An arginine on a strand of N-acetylglutamate synthase from Bacillaceae stands out in the site examined here, a surface made mostly of strands, with a histidine and several small hydrophobic side chains. The binder is a nanobody.

Target sequence, possibly a single domain of the enzyme: MIDYNNRQFVTIRQAKKGEVSSKTYFSYKQEGPILTATYSGGDILKGNMVGMVDENGSIQMTYSHINQDHEIRGGKCTAVPHILPDGRLQLTETWTPSGEESRQEVIAVEEVSEMIYTPQIIFN

Starting nanobody: QVQLVESGGGLVQAGGSLRLSCAASGFPFDIYDMAWFRRAPGKEREFVAAISYDGGSTYYADSVKGRFTISRDHAKNTVSLQMNSLRPEDTAVYYCAASLAIIGGRIPERYVSYWGQGTRVTVSA

Predicted structure:
């Protein structure tokens, strides 16, 4: 059972260049199986996700964000967790833009260290 | 369902060559580093070779440098290991592996996300 509540992630790699990049940070909240996230950085000005986490820790979410070109983007995101030896998480995420299923973007995110701040933690 | 299926193992004479292949499915292959490990009889599993997720970097254990070549094919979701100038000490079960980290020029076993079932290579004198 994986609890994402109050955990922060940063993008560490992407299969191809896209809006979500190595400078995109994610901040998660969780109530039971319900997961929410905010994200920003790179080409993303502000983003939000809402979804469900299953018993294996896999995530299904919808996302919406505003990019640096002031375009509104949205779609579905699925994520699969991997637990690192130190207990931090990695997520492999598949992002599927609405109406553009052939343009899936695959990224990996990794949990940031507790001793290193994230923008959302500092301002909240 | 994640699968890594190795093939190409077998019996070969010392000095010969074999090419191992690993077919990947059920996960986003293009975002993962890929590697080969091996386990010789009576020994612990050891790192052999790795290739970065974008194919830009390759890494080899000292014992195989110059003899083995790792490659990947993103269109076919495969990773291959060309093994030349084989020696009896290369006899082992070879495992395909996937990871999100290459550390210090190799993939530590504890950082492997997915393992294959292995293919046996026997190098006779």
């Amino acid at each position: 059972m994986i609890d994402y509540n109050n955990r922060q992630f940063v993008t560490i790699r992407q299969a191809k260049k896209g809006e979500v990049s190595s400078k995109t940070y994610f901040s998660y909240k969780q109530e039971g199986p319900i997961l929410t996230a905010t994200y920003s950085g790179g080409d993303i000005l502000k983003g939000n996700m809402v979804g469900m986490v299953d018993e294996n820790g896999s995530i299904q979410m919808t996302y919406s964000h505003i990019n640096q070109d002031h375009e509104i983007r949205g779609g579905k995101c699925t994520a699969v967790p991997h637990i690192l030896p130190d207990g931090r998480l990695q997520l492999t995420e598949t992002w599927t833009p609405s109406g553009e299923e052939s343009r899936q973007e695959v990224i990996a995110v990794e949990e940031v260290s507790e001793m290193i701040y994230t923008p959302q933690i500092i301002f909240n | 369902q994640v699968q890594l299926v190795e093939s190409g193992g077998g019996l070969v004479q010392a000095g010969g060559s074999l090419r191992l292949s690993c077919a990947a499915s059920g996960f986003p292959f293009d975002i993962y580093d890929m590697a080969w490990f091996r386990r010789a009889p009576g020994k612990e599993r050891e790192f052999v070779a790795a290739i970065s997720y974008d194919g830009g970097s390759t890494y080899y254990a000292d014992s195989v440098k110059g003899r083995f070549t790792i490659s990947r094919d993103h269109a076919k979701n495969t990773v291959s290991l060309q093994m030349n100038s084989l020696r009896p000490e290369d006899t082992a079960v070879y495992y395909c592996a996937a990871s999100l980290a290459i550390i210090g020029g190799r993939i530590p076993e504890r950082y492997v996300s997915y393992w294959g079932q292995g293919t046996r290579v026997t190098v006779s004198a």

Residues are numbered sequentially along each chain, not by an antibody scheme. All structures and outcomes are computed, so statements about binding describe the predicted interface and rest on no experiment.

At the start, target Arg13 forms a salt bridge with binder Asp33, lies against Tyr53 of CDR2, and makes backbone hydrogen bonds with Ile31 of CDR1 and Leu100 of CDR3. CDR1 also covers target Thr92 and Val106, while the later part of CDR3 meets target His82, Leu84 and Pro85. Each step makes substitutions in the working design, the best nanobody so far.

Step 1. In CDR3, Ala101 grazes target Arg13, Ile103 has no lasting contact, Arg110 rests on target Pro85, and Ser113 on target His82. What does Ala101→Tyr/Ile103→Thr/Arg110→Ala/Ser113→Thr do?

Result: Predicted affinity rises, and this becomes the working design. Tyr101 hydrogen-bonds to target Glu110 and Thr113 stays on His82, although Ala110 only brushes Pro85 and binder Tyr32 loses its hydrogen bond to His82. The new polar contact may outweigh those losses, but no substitution can be credited alone.

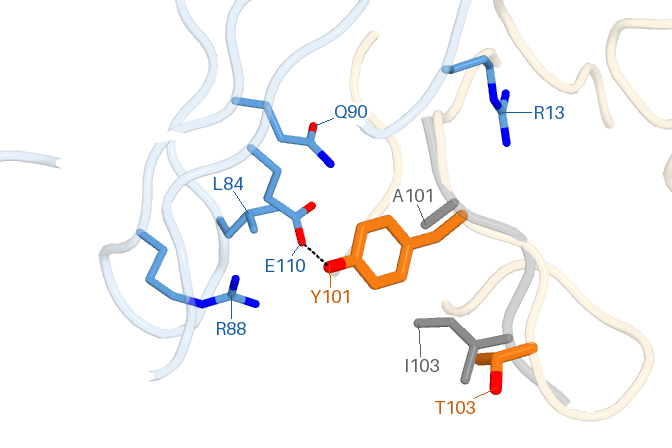
Ala101→Tyr/Ile103→Thr near target Arg13, Gln90 and Glu110, with old side chains gray, new ones orange and target residues blue. Here and below, any dashes link polar atoms that lie close in one sampled model; the discussion ignores those that don't recur across predictions.

Step 2. Binder Tyr101 now bonds to target Glu110, while Thr103 holds no steady contact. How does Tyr101→Ser/Thr103→Ile compare?

Result: The variant is expected to be a stronger binder and is carried forward. Ser101 hydrogen-bonds to target Gln90 instead, and the restored Ile103 still lacks a regular partner. A short hydroxyl side chain may fit better here, though the two changes are not separated.

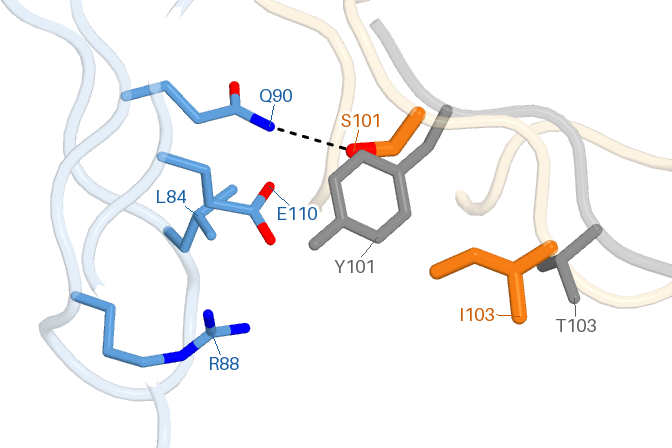
Tyr101→Ser/Thr103→Ile beside target Leu84, Arg88, Gln90 and Glu110.

Step 3. In CDR1, Ile31 lies against target Arg13, Gln14, Val106 and Ile107, and Tyr32 hydrogen-bonds to target Thr92. What follows from Ile31→Glu/Tyr32→Leu?

Result: The nanobody is far less likely to bind, by the model, and the working design stands. No reliable pose emerges. Plausibly, a carboxylate is costly against valine and isoleucine, and leucine cannot replace the tyrosine's hydrogen bond.

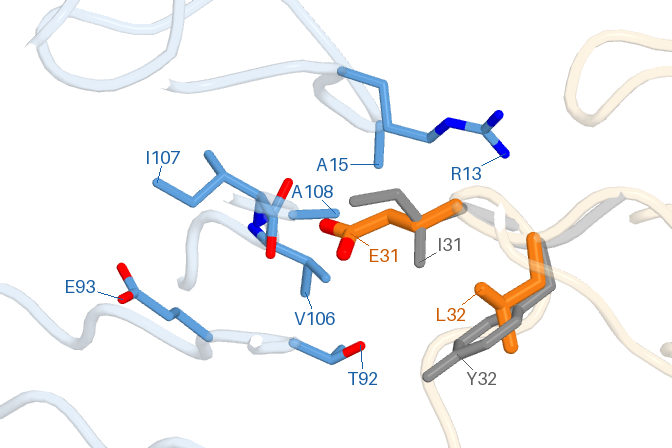
Ile31→Glu/Tyr32→Leu laid onto the earlier pose, with target Arg13, Thr92, Val106 and Ile107.

Step 4. Binder Ala110 touches target Pro85, Tyr111 covers target Leu84 and Pro85, Thr113 meets target His82, and Ile103 has no steady partner. What about Ile103→Thr/Ala110→Ser/Tyr111→Glu/Thr113→Ala?

Result: Predicted affinity falls, so the set is dropped. Glu111 keeps Pro85 but loses Leu84, Ser110 just skims Pro85, and Ala113 remains on His82. Binder Ser101 loses its bond to Gln90, and binder Leu100 trades packing on Arg13 for His82. Uncovering Leu84 is one likely cost.

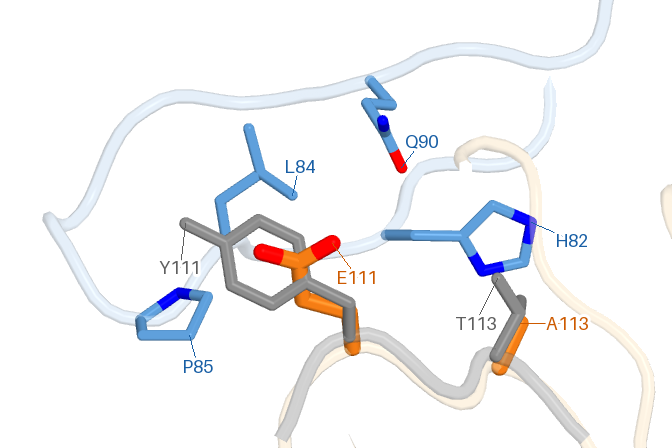
Tyr111→Glu/Thr113→Ala with target His82, Leu84, Pro85 and Gln90.

Step 5. Binder Leu100 sits against target Arg13, Gln90 and Ala108. Tyr32 and Ser101 bond to target Thr92 and Gln90 respectively, and Tyr111 covers target Leu84 and Pro85. How does Tyr32→Glu/Leu100→Ile/Ser101→Thr/Tyr111→Phe fare?

Result: A much weaker binder is expected, and it is set aside. It cannot be placed on the target with confidence. Tyr32→Glu is the sharpest chemical change, but the gentler ones could contribute too.

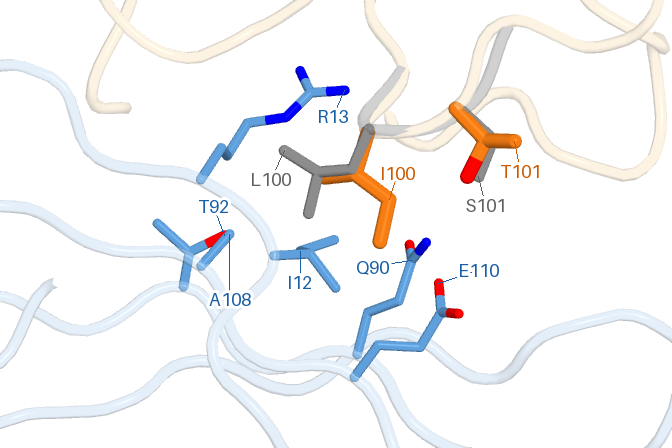
Leu100→Ile/Ser101→Thr laid onto the earlier pose, near target Arg13, Gln90 and Ala108.

Step 6. Binder Ile31 occupies the target's Arg13 and Val106 patch, Tyr32 and Ser101 bond to target Thr92 and Gln90, and Tyr114 currently lacks a stable contact. What happens with Ile31→Leu/Tyr32→Gly/Ser101→Phe/Tyr114→Lys?

Result: Predicted affinity falls sharply, and nothing is kept. There is no dependable pose to inspect. Removing the hydrogen-bonding hydroxyls may be responsible, and glycine may also loosen CDR1.

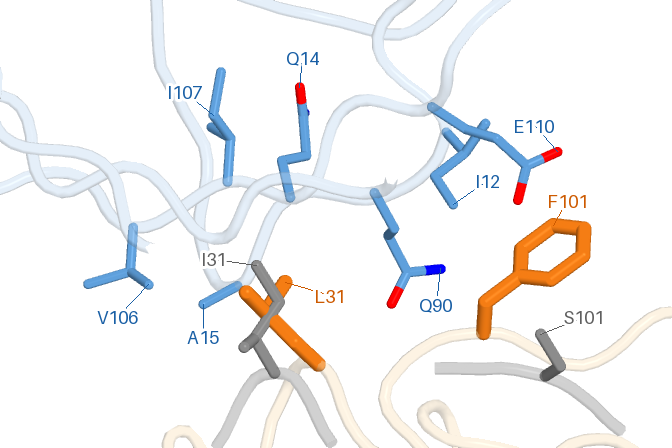
Ile31→Leu/Ser101→Phe with target Gln14, Gln90, Val106 and Ile107.

Step 7. Binder Tyr32 bonds to target Thr92, Val112 grazes target His82, Thr113 rests on that histidine, and Tyr114 has no regular partner. Where does Tyr32→Gln/Val112→Glu/Thr113→Ser/Tyr114→Gln lead?

Result: By the model, binding is far less likely, with no trustworthy pose, and the working design stays. Every set replacing Tyr32 has fared this way, suggesting that its ring and hydroxyl matter, although it is never changed alone.

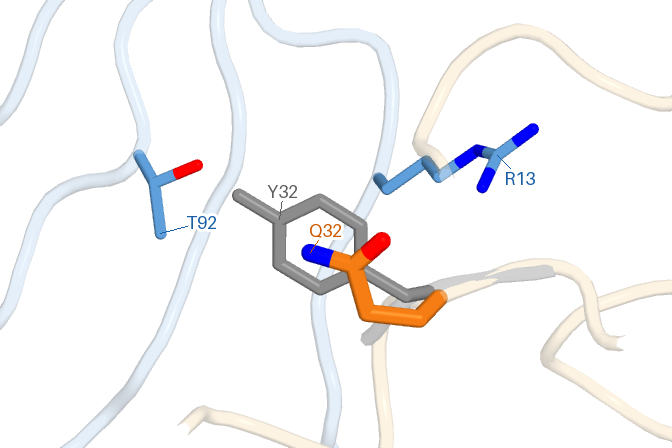
Tyr32→Gln beside target Arg13 and Thr92.

Step 8. Binder Ile31 has its backbone bond to target Arg13 and nestles against target Gln14, Val106 and Ile107. What does Ile31→Trp do by itself?

Result: This variant is expected to be a far weaker binder and is discarded. No convincing pose is found. Since tryptophan is also hydrophobic, the likely problem is fitting a broad indole into a space suited to isoleucine.

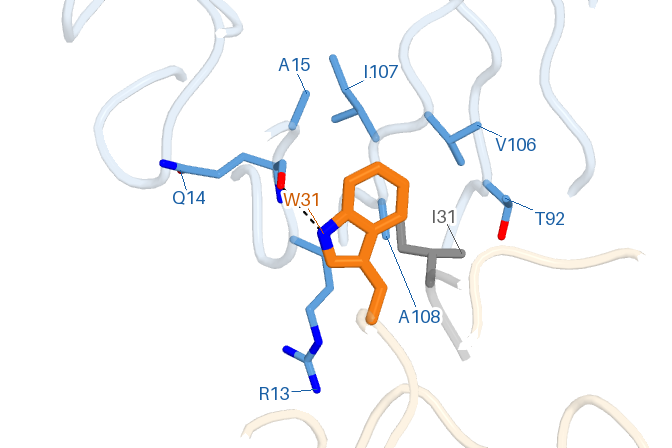
Ile31→Trp among target Arg13, Gln14, Ala15, Val106 and Ile107.

Step 9. Binder Leu100 also has a backbone bond to target Arg13, and touches target Gln90 and Ala108. How is Leu100→Tyr received?

Result: Predicted affinity is about unchanged, so leucine stays. Tyr100 preserves those contacts, reaches target Ile12 and hydrogen-bonds to target Thr92. There seems to be room for a ring, but the contacts do not explain why it brings no gain.

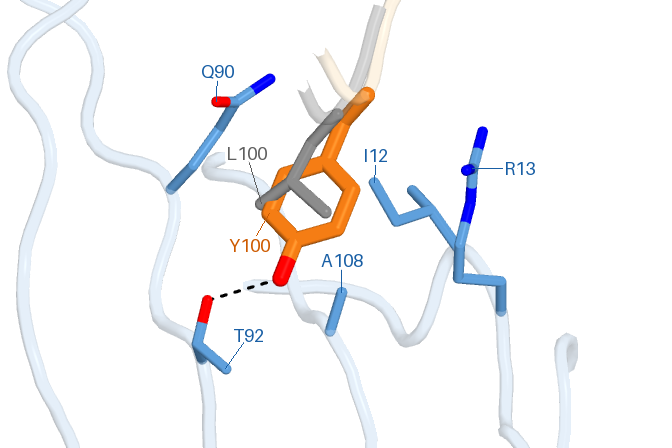
Leu100→Tyr with target Ile12, Arg13, Gln90, Thr92 and Ala108.

Step 10. Binder Thr113 leans on target His82. What is the effect of Thr113→Tyr?

Result: The nanobody is more likely to bind, by the model, and becomes the working design. Tyr113 stays against His82 and adds a hydrogen bond to target Gln90, probably because its ring can cover the histidine while carrying a hydroxyl farther than threonine can. Nearby, binder Tyr32 now lies on His82, and binder Ile31 and Leu100 on Thr92. In exchange, binder Pro28 leaves Thr92, and Leu100 stops packing against Arg13 and Ala108.

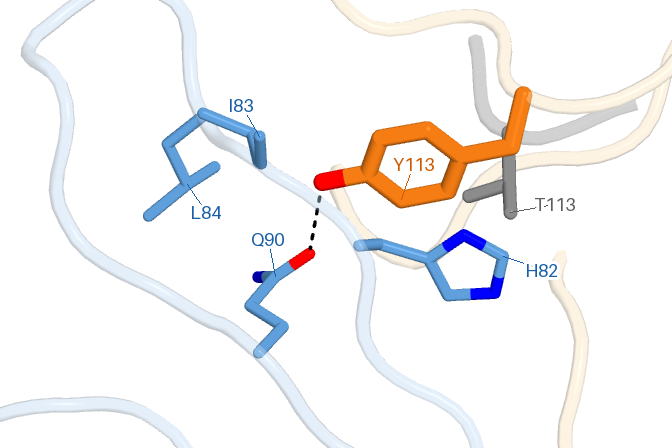
Thr113→Tyr beside target His82, Ile83, Leu84 and Gln90.

Step 11. In CDR1, Pro28 touches target Val106 and Asp33 forms the salt bridge with target Arg13. What comes of Pro28→Ser/Asp33→Gln?

Result: Predicted affinity drops steeply, and the pair is rejected. The pose shifts: Ser28 has no steady contact, and Gln33 only brushes target Gln104 and Val106. Binder Ile31 loses Gln14 and Ile107, and binder Tyr32 its packing with His82. The lost charge pair is a likely cause, though proline's rigidity may count as well.

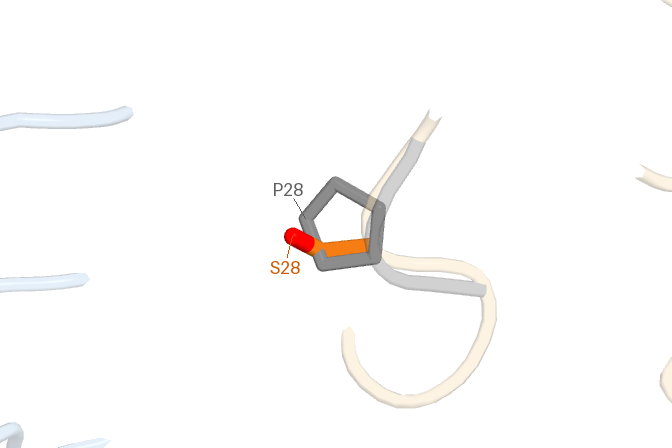
Pro28→Ser, with the old binder laid onto the new pose.

Step 12. Binder Ser99 makes only glancing contact with target Arg13. What does Ser99→Gly change?

Result: Expected binding is much the same, and serine is retained. Gly99 likewise grazes Arg13, so the serine side chain probably contributes little.

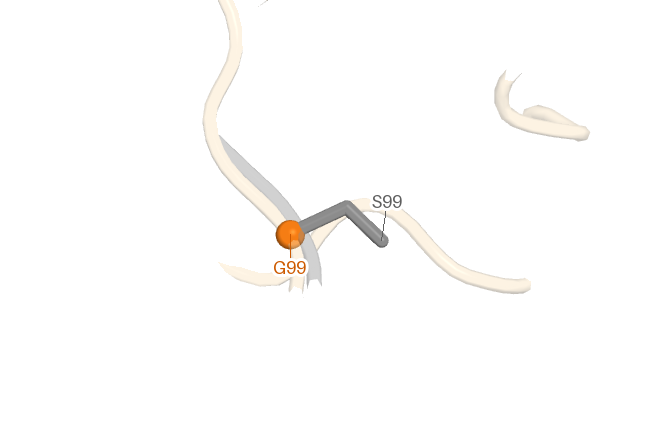
Ser99→Gly, with no target residue close enough to draw.

Step 13. Binder Tyr111 lies across target Leu84 and Pro85. How does Tyr111→Glu behave alone?

Result: A much weaker binder is predicted, so tyrosine stays. As in step 4, Glu111 holds Pro85 but not Leu84, and here binder Tyr32 also stops packing against His82. This nonpolar patch appears to prefer a broad ring to a charged side chain.

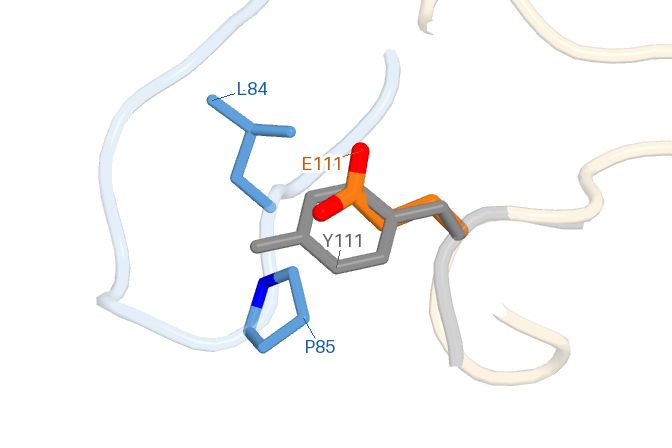
Tyr111→Glu against target Leu84 and Pro85.

Step 14. Binder Ile31 now contacts target Arg13, Gln14, Ala15, Thr92, Val106 and Ile107. Ser101 bonds to target Gln90, Tyr111 covers target Leu84 and Pro85, and Tyr114 touches target His82. What does Ile31→Met/Ser101→Met/Tyr111→Leu/Tyr114→Arg bring?

Result: Binding becomes far less likely, by the model, and the set is not adopted. With no reliable pose, the cause is uncertain. Candidates include the missing serine hydroxyl and the exchange of branched or aromatic side chains for more flexible ones.

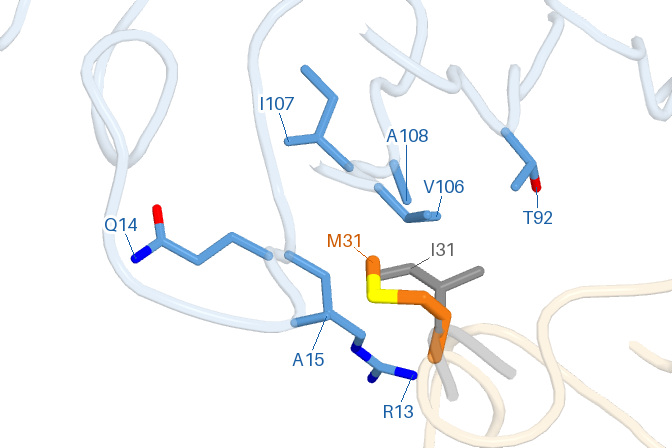
Ile31→Met among target Arg13, Gln14, Thr92, Val106 and Ile107.

Step 15. Binder Ile31 and Tyr53 both press on target Arg13, Ser99 skims it, and Ser101 bonds to target Gln90. How does Ile31→Val/Tyr53→Glu/Ser99→Arg/Ser101→Ile turn out?

Result: Predicted affinity falls a long way, leaving the working design in place. The model settles on no credible pose. Arg99 might repel Arg13, and an isoleucine side chain cannot hydrogen-bond to Gln90, but neither effect is isolated.

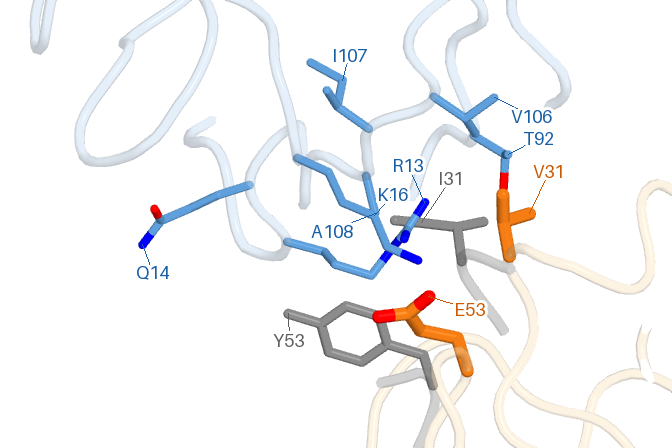
Ile31→Val/Tyr53→Glu near target Arg13, Gln14, Lys16 and Val106.

The best design overall comes from step 10 and differs from the start by Ala101→Ser/Arg110→Ala/Ser113→Tyr. Its interface is modelled with confidence, and it is expected to be a far stronger binder than the starting nanobody.

Final nanobody: QVQLVESGGGLVQAGGSLRLSCAASGFPFDIYDMAWFRRAPGKEREFVAAISYDGGSTYYADSVKGRFTISRDHAKNTVSLQMNSLRPEDTAVYYCAASLSIIGGRIPEAYVYYWGQGTRVTVSA

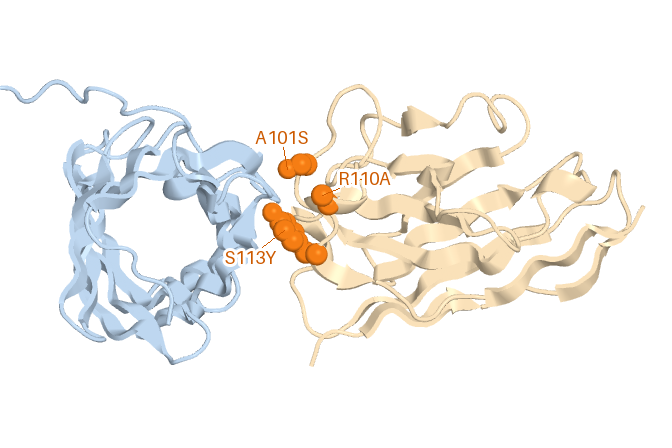
The final complex, with the target pale blue, the binder pale orange and side chains that differ from the start as orange spheres.

Around target Arg13, the predictions favor a binder that keeps a compact hydrophobic Ile31, an acidic Asp33 and the packing of Tyr53. Binder position 100 keeps its backbone bond with either leucine or tyrosine. Elsewhere they favor tyrosines: binder Tyr32 on target His82 and Thr92, Tyr111 over target Leu84 and Pro85, and Tyr113 spanning target His82 and Gln90. A small hydroxyl side chain at binder position 101 also suits Gln90.

The clearest things to avoid, by the model, are tryptophan's bulk at binder position 31 and glutamate's charge at 111. Replacing Tyr32, or Pro28 together with Asp33, is also disfavored, though that evidence comes only from combined substitutions.